# Recognition of a Chitinibacteraceae toxin-activating lysine-acyltransferase by a nanobody

Target, the acyltransferase (possibly a single domain): MTLHEAPFSGRIDVSTQIGAIAEVLARNPRYRKFQFAAIEAWLMSPILLGQTKSFFSPTGKPVAFVSWALVNAATEQRLIDDGRYILHPSEWHEGDRLVIMDFCANEGSFRSALRLLRQQHASGTLWPEARSIRSIRRNDDGTLHHVLTWYAASPAARTAPTATSALTLDEAVAS

Starting nanobody, numbered sequentially along its chain: DVQLVESGGGLVQPGGSLRLSCAASESNVDDYANAWYRQGPGEQRELVAVIDLRGEPYYADSVKGRFTISRDNAKNMVYLLMSNLRPEDTAVYYCNRNASSPWGQGTQVTVSS

Structure prediction before any mutation:
């Protein structure tokens, strides 16, 4: 599926971004328990910081989005240790460790969105200064399954140790 | 597409003040979150301050109470007002859109007696 990252009419519009993300979430069974109040607790900070991307089908339908936080080491560890931890607004941009907070994809758009993210990262236009890029996969009971490391870190970030038990995103996608 | 140009750096004594400026050429500064970063000699680039889409500022602990990020929509500028400068604030300062735009050349700030 060819995907587009349509700008919101060349300007950032908070309400338009909320609407696109809400449309993606509303059609995804994994988010059927998402409550309207969670927009403030979970989405508002990354939207206001420009730490989201939305993906559209050729017909202009929003089909996927990704959000991330830029945290310090202590906050990353809290996110790993506690699947119910909710970031304070000040924690969404406090460091250089990038954690994928949500990646929601509908209608088979997941691989197409990942391809675009990989291409943009490889070209240096997406997340070039992140020390690490990770996501946290959890089992259905909320326990940690594993930490996924996305892509090679930037040269400045490569001095940080990478956990040997972490599964890279490429390895997870290939399985 | 967006070019961000830093200026206002210089040599200043400890305890002094400087205001850094970030000019945007192709879009309004209030359409994006804006951030200041710095890189000292032999150090990694680190976040200094962020201003979000609603104008709420966030600061690194090392600069809280001394630095102020602000935005002037009429002039299409983002500023970093640095007060009570210390030698450890010596760095090249960069503005960026939350590390999501190309880095400019930066502006040098040197704090020395």
């Amino acid at each position: 599926m060819t995907l587009h990252e349509a700008p919101f009419s060349g300007r950032i519009d908070v309400s338009t971004q909320i609407g696109a993300i809400a449309e993606v979430l509303a059609r995804n069974p994994r988010y059927r328990k998402f409550q309207f109040a969670a927009i403030e607790a979970w989405l508002m900070s990354p939207i206001l910081l420009g730490q989201t991307k939305s993906f559209f089908s050729p017909t202009g339908k929003p089909v996927a989005f990704v959000s991330w936080a830029l945290v310090n080491a202590a906050t990353e560890q809290r996110l790993i240790d506690d699947g119910r931890y909710i970031l304070h607004p000040s924690e969404w941009h406090e460091g250089d460790r990038l954690v994928i907070m949500d990646f929601c994809a509908n209608e088979g758009s997941f691989r197409s969105a990942l391809r675009l993210l990989r291409q943009q990262h490889a070209s240096g236009t997406l997340w070039p200064e992140a020390r690490s890029i990770r996501s946290i996969r959890r089992n259905d009971d909320g326990t940690l399954h594993h930490v996924l490391t996305w892509y090679a870190a930037s040269p400045a970030a490569r001095t940080a140790p990478t956990a040997t038990s972490a599964l890279t995103l490429d390895e997870a996608v290939a399985s | 597409d967006v070019q961000l140009v830093e200026s206002g750096g210089g040599l200043v004594q400890p305890g002094g003040s400087l205001r850094l400026s970030c000019a945007a050429s192709e879009s309004n500064v209030d359409d994006y979150a804006n951030a200041w970063y710095r890189q000292g000699p032999g150090e990694q680039r680190e976040l200094v301050a962020v201003i979000d889409l609603r104008g709420e500022p966030y600061y690194a602990d090392s600069v809280k109470g001394r630095f102020t990020i602000s935005r002037d929509n009429a002039k299409n500028m983002v500023y970093l007002l640095m007060s009570n400068l210390r030698p450890e604030d010596t760095a090249v300062y960069y503005c960026n859109r939350n590390a999501s735009s190309p880095w400019g050349q930066g502006t040098q700030v040197t704090v020395s007696s």

All structures and binding outcomes here are computed, and none is measured.

## The CDR loops

The first variant carries S100Q in CDR3, where the binder's Ser100 only grazes target Thr125. Predicted binding is essentially unchanged. Gln100 hydrogen-bonds to the backbone of target Gly50, the pose shifts, and binder Tyr58 reaches target Leu49, but these contacts bring no net gain. The starting design remains the parent sequence.

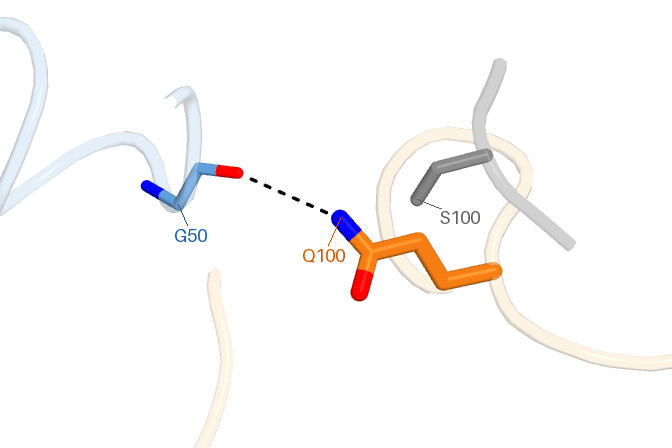
S100Q beside target Gly50, with the old side chain in gray, the new one in orange and target residues in blue. Here and below, any dashes link polar atoms that lie close in one sampled model; the discussion ignores those that don't recur across predictions.

In CDR2, R54I replaces an arginine that rests against target Leu48. This variant is expected to be a weaker binder and is dropped. It has no reliably modelled pose, so contacts cannot explain the result, although a branched hydrophobe evidently does not stand in for the long, charged side chain.

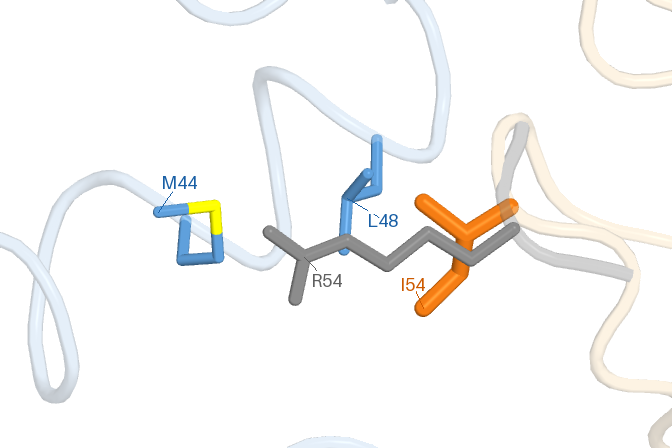
R54I laid onto the earlier design's pose, with target Met44 and Leu48.

N28P alters a CDR1 asparagine that has no consistent contact with the target. The variant comes out about level in the prediction. Proline makes no lasting contact either, and the parent sequence keeps Asn28.

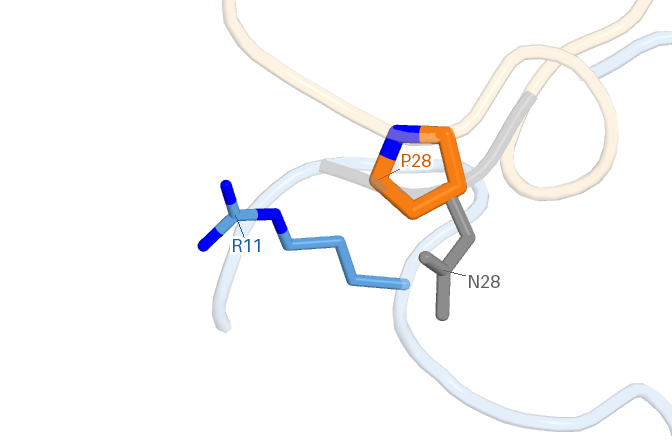
N28P, with target Arg11.

Asn98 in CDR3 lies against target His93 and hydrogen-bonds both to it and to the backbone of target Leu49. The replacement N98P is computed to be favorable and enters the parent sequence. Pro98 gives up both hydrogen bonds but still packs against His93. Its ring may hold the loop in a suitable shape, and hydrogen bonds can be worth little when their partners must first shed water.

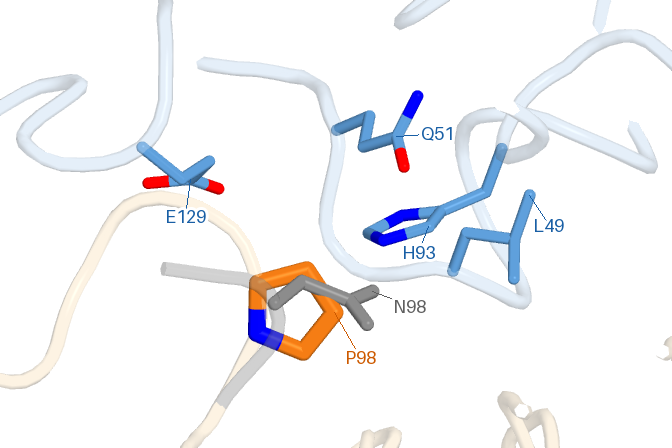
N98P among target Leu49, Gln51, His93 and Glu129.

## CDR2 at the Leu48 helix

R54G removes the binder side chain that leans on target Leu48. Computed binding goes down sharply, and Arg54 stays. Again no dependable pose emerges. Since isoleucine and glycine both fall short, arginine's reach, its charge or both probably matter.

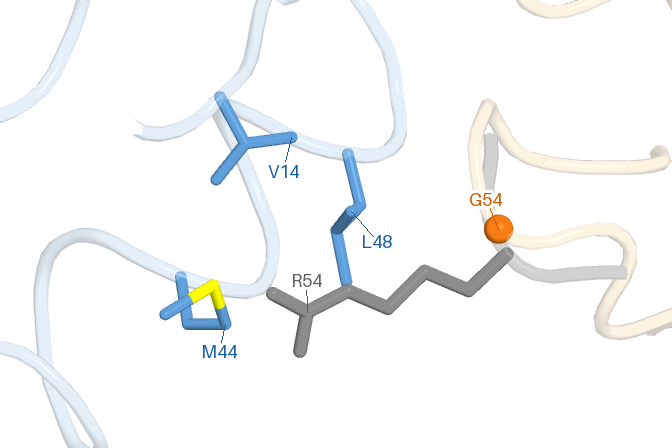
R54G, with target Val14, Met44 and Leu48.

The neighboring Leu53 also packs against target Leu48, and their backbones share a hydrogen bond. With L53F, predicted binding is reduced, so leucine is retained. Phe53 preserves both interactions and additionally touches target Ile47 and Gly50. The wider contact does not account for the loss, though the rigid ring may be an awkward fit against the helix.

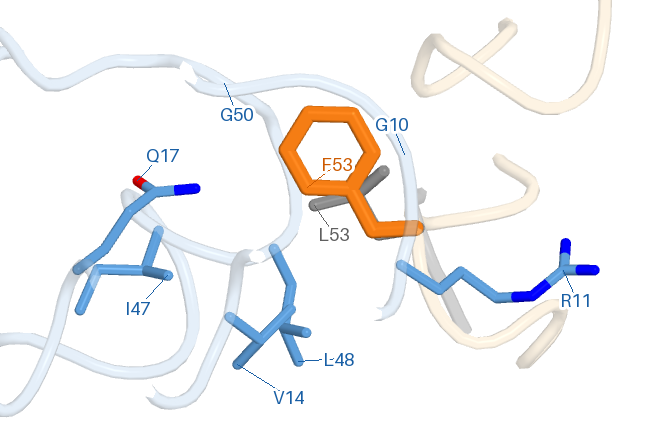
L53F among target Gly10, Arg11, Val14, Gln17, Ile47, Leu48 and Gly50.

## Contacts with the target's loops

S101G strips the side chain from a CDR3 serine that just brushes target Pro128. The variant comes out ahead in the prediction and becomes the parent sequence. Gly101 forms a backbone-to-backbone hydrogen bond with target Thr125, while framework Tyr37 loses its packing against target Glu129. Glycine's small size and conformational freedom probably let the two main chains meet.

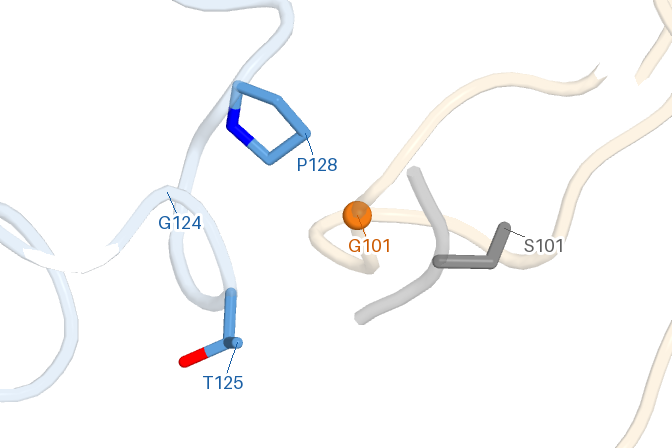
S101G beside target Gly124, Thr125 and Pro128.

D31E lengthens a CDR1 aspartate that packs against target Arg11 and forms a salt bridge with it. The replacement is computed to be unfavorable and is not kept. Glu31 touches target Gly10 instead, and the salt bridge is gone. Binder Tyr37 regains target Glu129, but binder Ala99 loses its backbone hydrogen bond with target Trp127. The extra methylene seems to misplace the charge and may disturb the fit farther away.

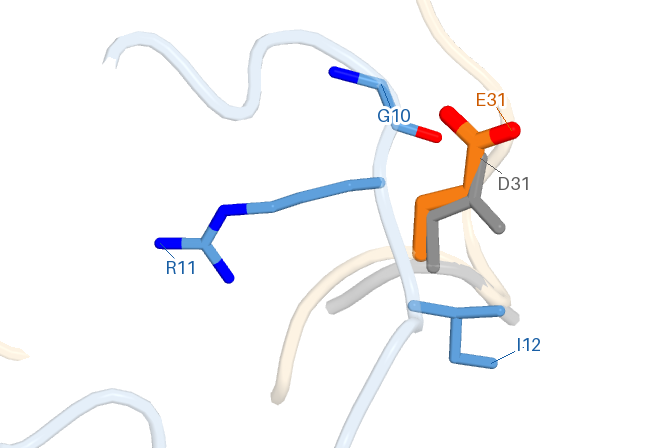
D31E near target Gly10, Arg11 and Ile12.

Val50 in CDR2 sits against target His93, and V50T exchanges one of its methyl groups for a hydroxyl. Computed binding goes down, leaving valine in place. Thr50 keeps the packing and adds a hydrogen bond to His93, which probably fails to repay the cost of burying a polar group.

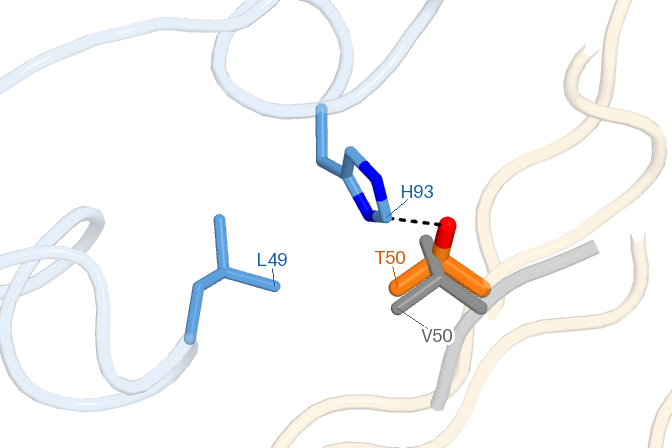
V50T beside target Leu49 and His93.

D30R reverses the charge of a CDR1 residue with no persistent target contact. This variant is expected to be a stronger binder, and Arg30 is carried forward. The arginine has no persistent contact either, so the interface does not explain the gain. An effect on loop conformation or long-range electrostatics is possible.

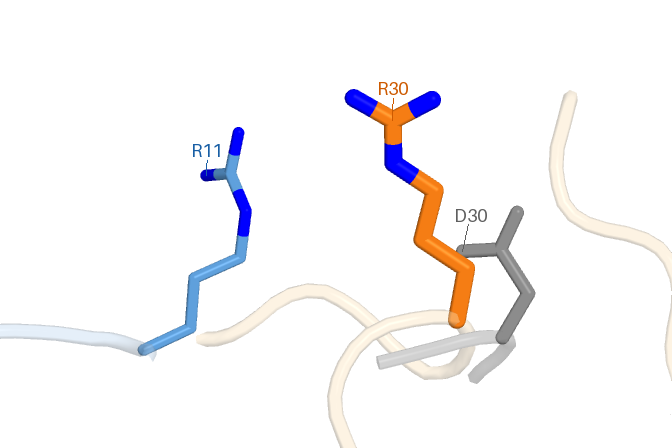
D30R, with target Arg11.

## The surfaces around Trp68 and Leu49

A99S adds a hydroxyl to a CDR3 alanine that packs against target Trp68 and, through its backbone, hydrogen-bonds to target Glu129 and the main chain of Trp127. Predicted binding is greatly improved, and the variant becomes the parent sequence. Ser99 keeps all these interactions and adds hydrogen bonds to Trp68 and Glu129. Elsewhere, binder Gln44 loses its hydrogen bond to target Arg131, and binder Val50 leaves target Leu49. The likely advantage is that an already anchored backbone presents the hydroxyl to polar partners with little added bulk.

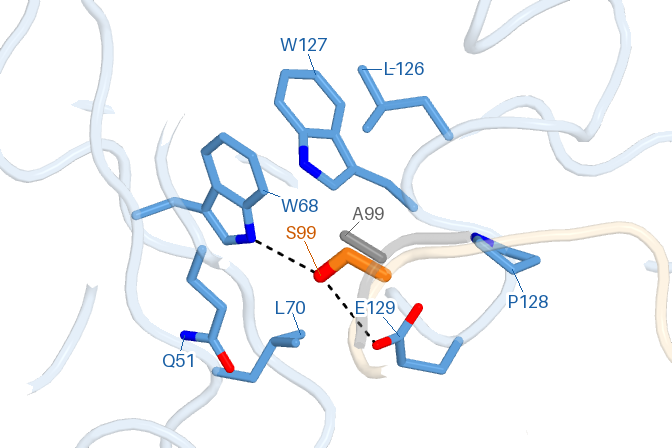
A99S among target Gln51, Trp68, Leu70, Leu126, Trp127, Pro128 and Glu129.

In CDR1, A33V enlarges an alanine in contact with target Leu49. The variant comes out far behind in the prediction and is discarded. Val33 still touches Leu49, and binder Val50 regains it, but three binder contacts disappear: Leu47 with target Glu94, Val50 with target His93, and Asp52 with target Leu49. The two added methyl groups probably wedge the surfaces apart.

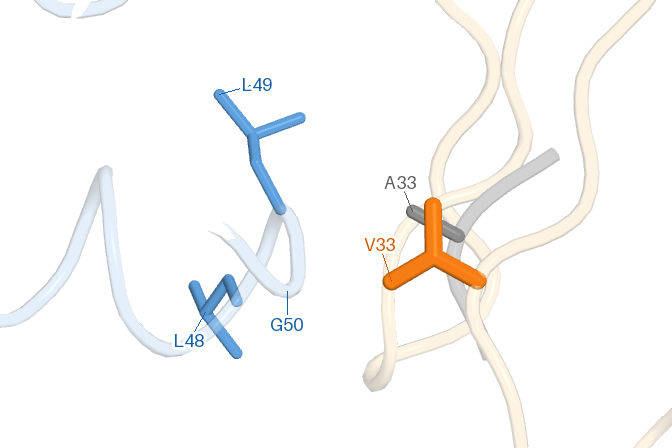
A33V beside target Leu48, Leu49 and Gly50.

S99Y puts an aromatic ring in place of the binder serine that hydrogen-bonds to target Trp68, Trp127 and Glu129. It is computed to be strongly unfavorable, and Ser99 stays. No trustworthy pose is found. A site that accepts alanine and favors serine is probably too small for tyrosine, despite its hydroxyl.

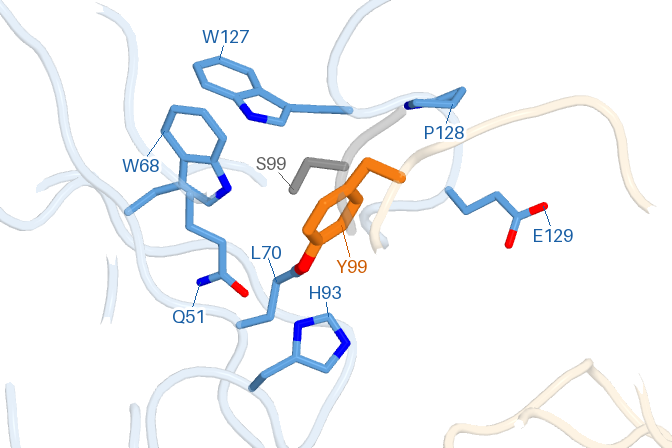
S99Y, with target Gln51, Trp68, Leu70, His93, Trp127, Pro128 and Glu129.

## Main-chain pairing in CDR2 and CDR3

L53V shortens the binder leucine that packs against target Leu48 and pairs with its backbone. Predicted binding is about the same, and the parent sequence keeps leucine. Val53 maintains both interactions, although binder Arg54 loses contact with target Met44. Taken with the phenylalanine variant, this suggests that a modest aliphatic side chain is enough.

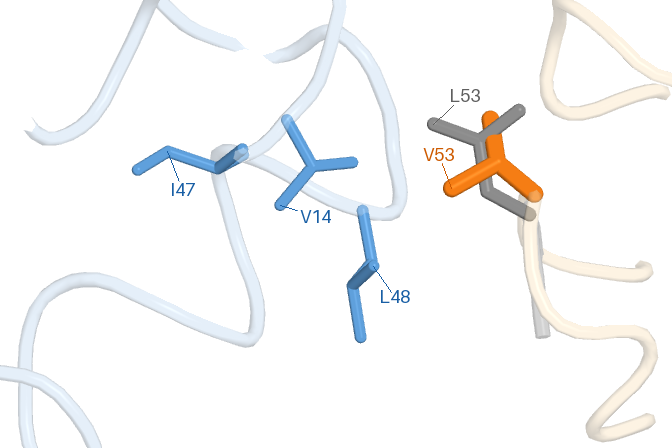
L53V near target Val14, Ile47 and Leu48.

G101I introduces a branched side chain where the binder's glycine pairs with the backbone of target Thr125. The variant is expected to be a much weaker binder and is set aside. The hydrogen bond disappears, Ile101 makes only glancing contact with target Pro128, and framework Trp103 loses its packing on that proline. As with serine, a side chain here appears to prevent close approach of the main chains.

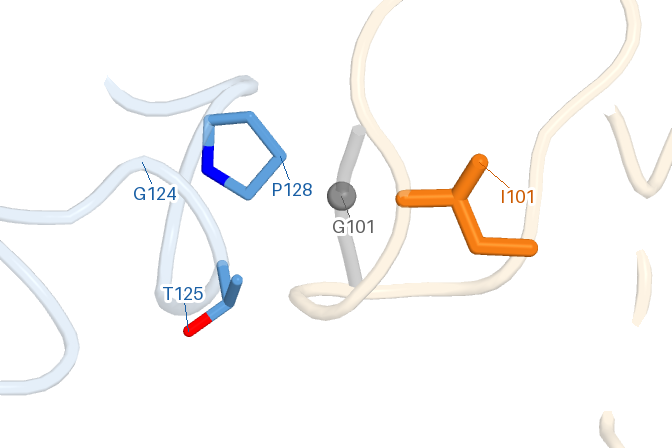
G101I beside target Gly124, Thr125 and Pro128.

## What the target favors

The best design combines D30R, N98P, A99S and S101G. It comes out far ahead of the starting nanobody in the prediction, with a confidently modelled interface.

Its sequence is: DVQLVESGGGLVQPGGSLRLSCAASESNVRDYANAWYRQGPGEQRELVAVIDLRGEPYYADSVKGRFTISRDNAKNMVYLLMSNLRPEDTAVYYCNRPSSGPWGQGTQVTVSS

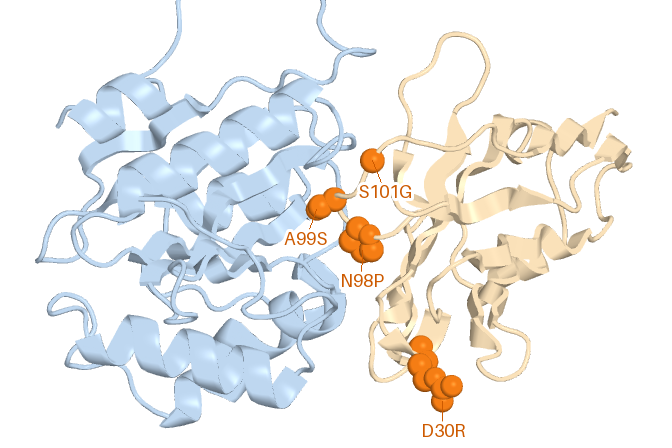
The final complex, with the target in pale blue, the binder in pale orange and the side chains that differ from the start as orange spheres.

The predictions favor a compact CDR3 that brings its backbone close to the target. Proline at 98 packs against target Gln51 and His93, a small hydroxyl side chain at 99 bonds to target Trp68 and Glu129, and glycine at 101 pairs with target Thr125.

Around target Leu48 and Leu49, they favor a small residue at binder position 33, leucine or valine at 53, and arginine at 54, which in the final model packs against target Met44 and Leu48 and forms a salt bridge with Glu40. Target His93 is better served by valine than threonine at 50 and also meets framework Tyr37 and Leu47. Binder Asp52, Tyr58 and Trp103 complete the interface, though none was varied. In CDR1, arginine is preferred to aspartate at 30 for no evident structural reason. Aspartate is preferred to glutamate at 31, although its salt bridge is not among the final contacts.

The changes to avoid are added bulk at 33, 99 or 101, a phenylalanine ring at 53, a hydroxyl at 50, and loss of the arginine at 54. Extra contacts alone are a poor guide to predicted binding on this surface, where close fit and main-chain hydrogen bonds appear to count for more.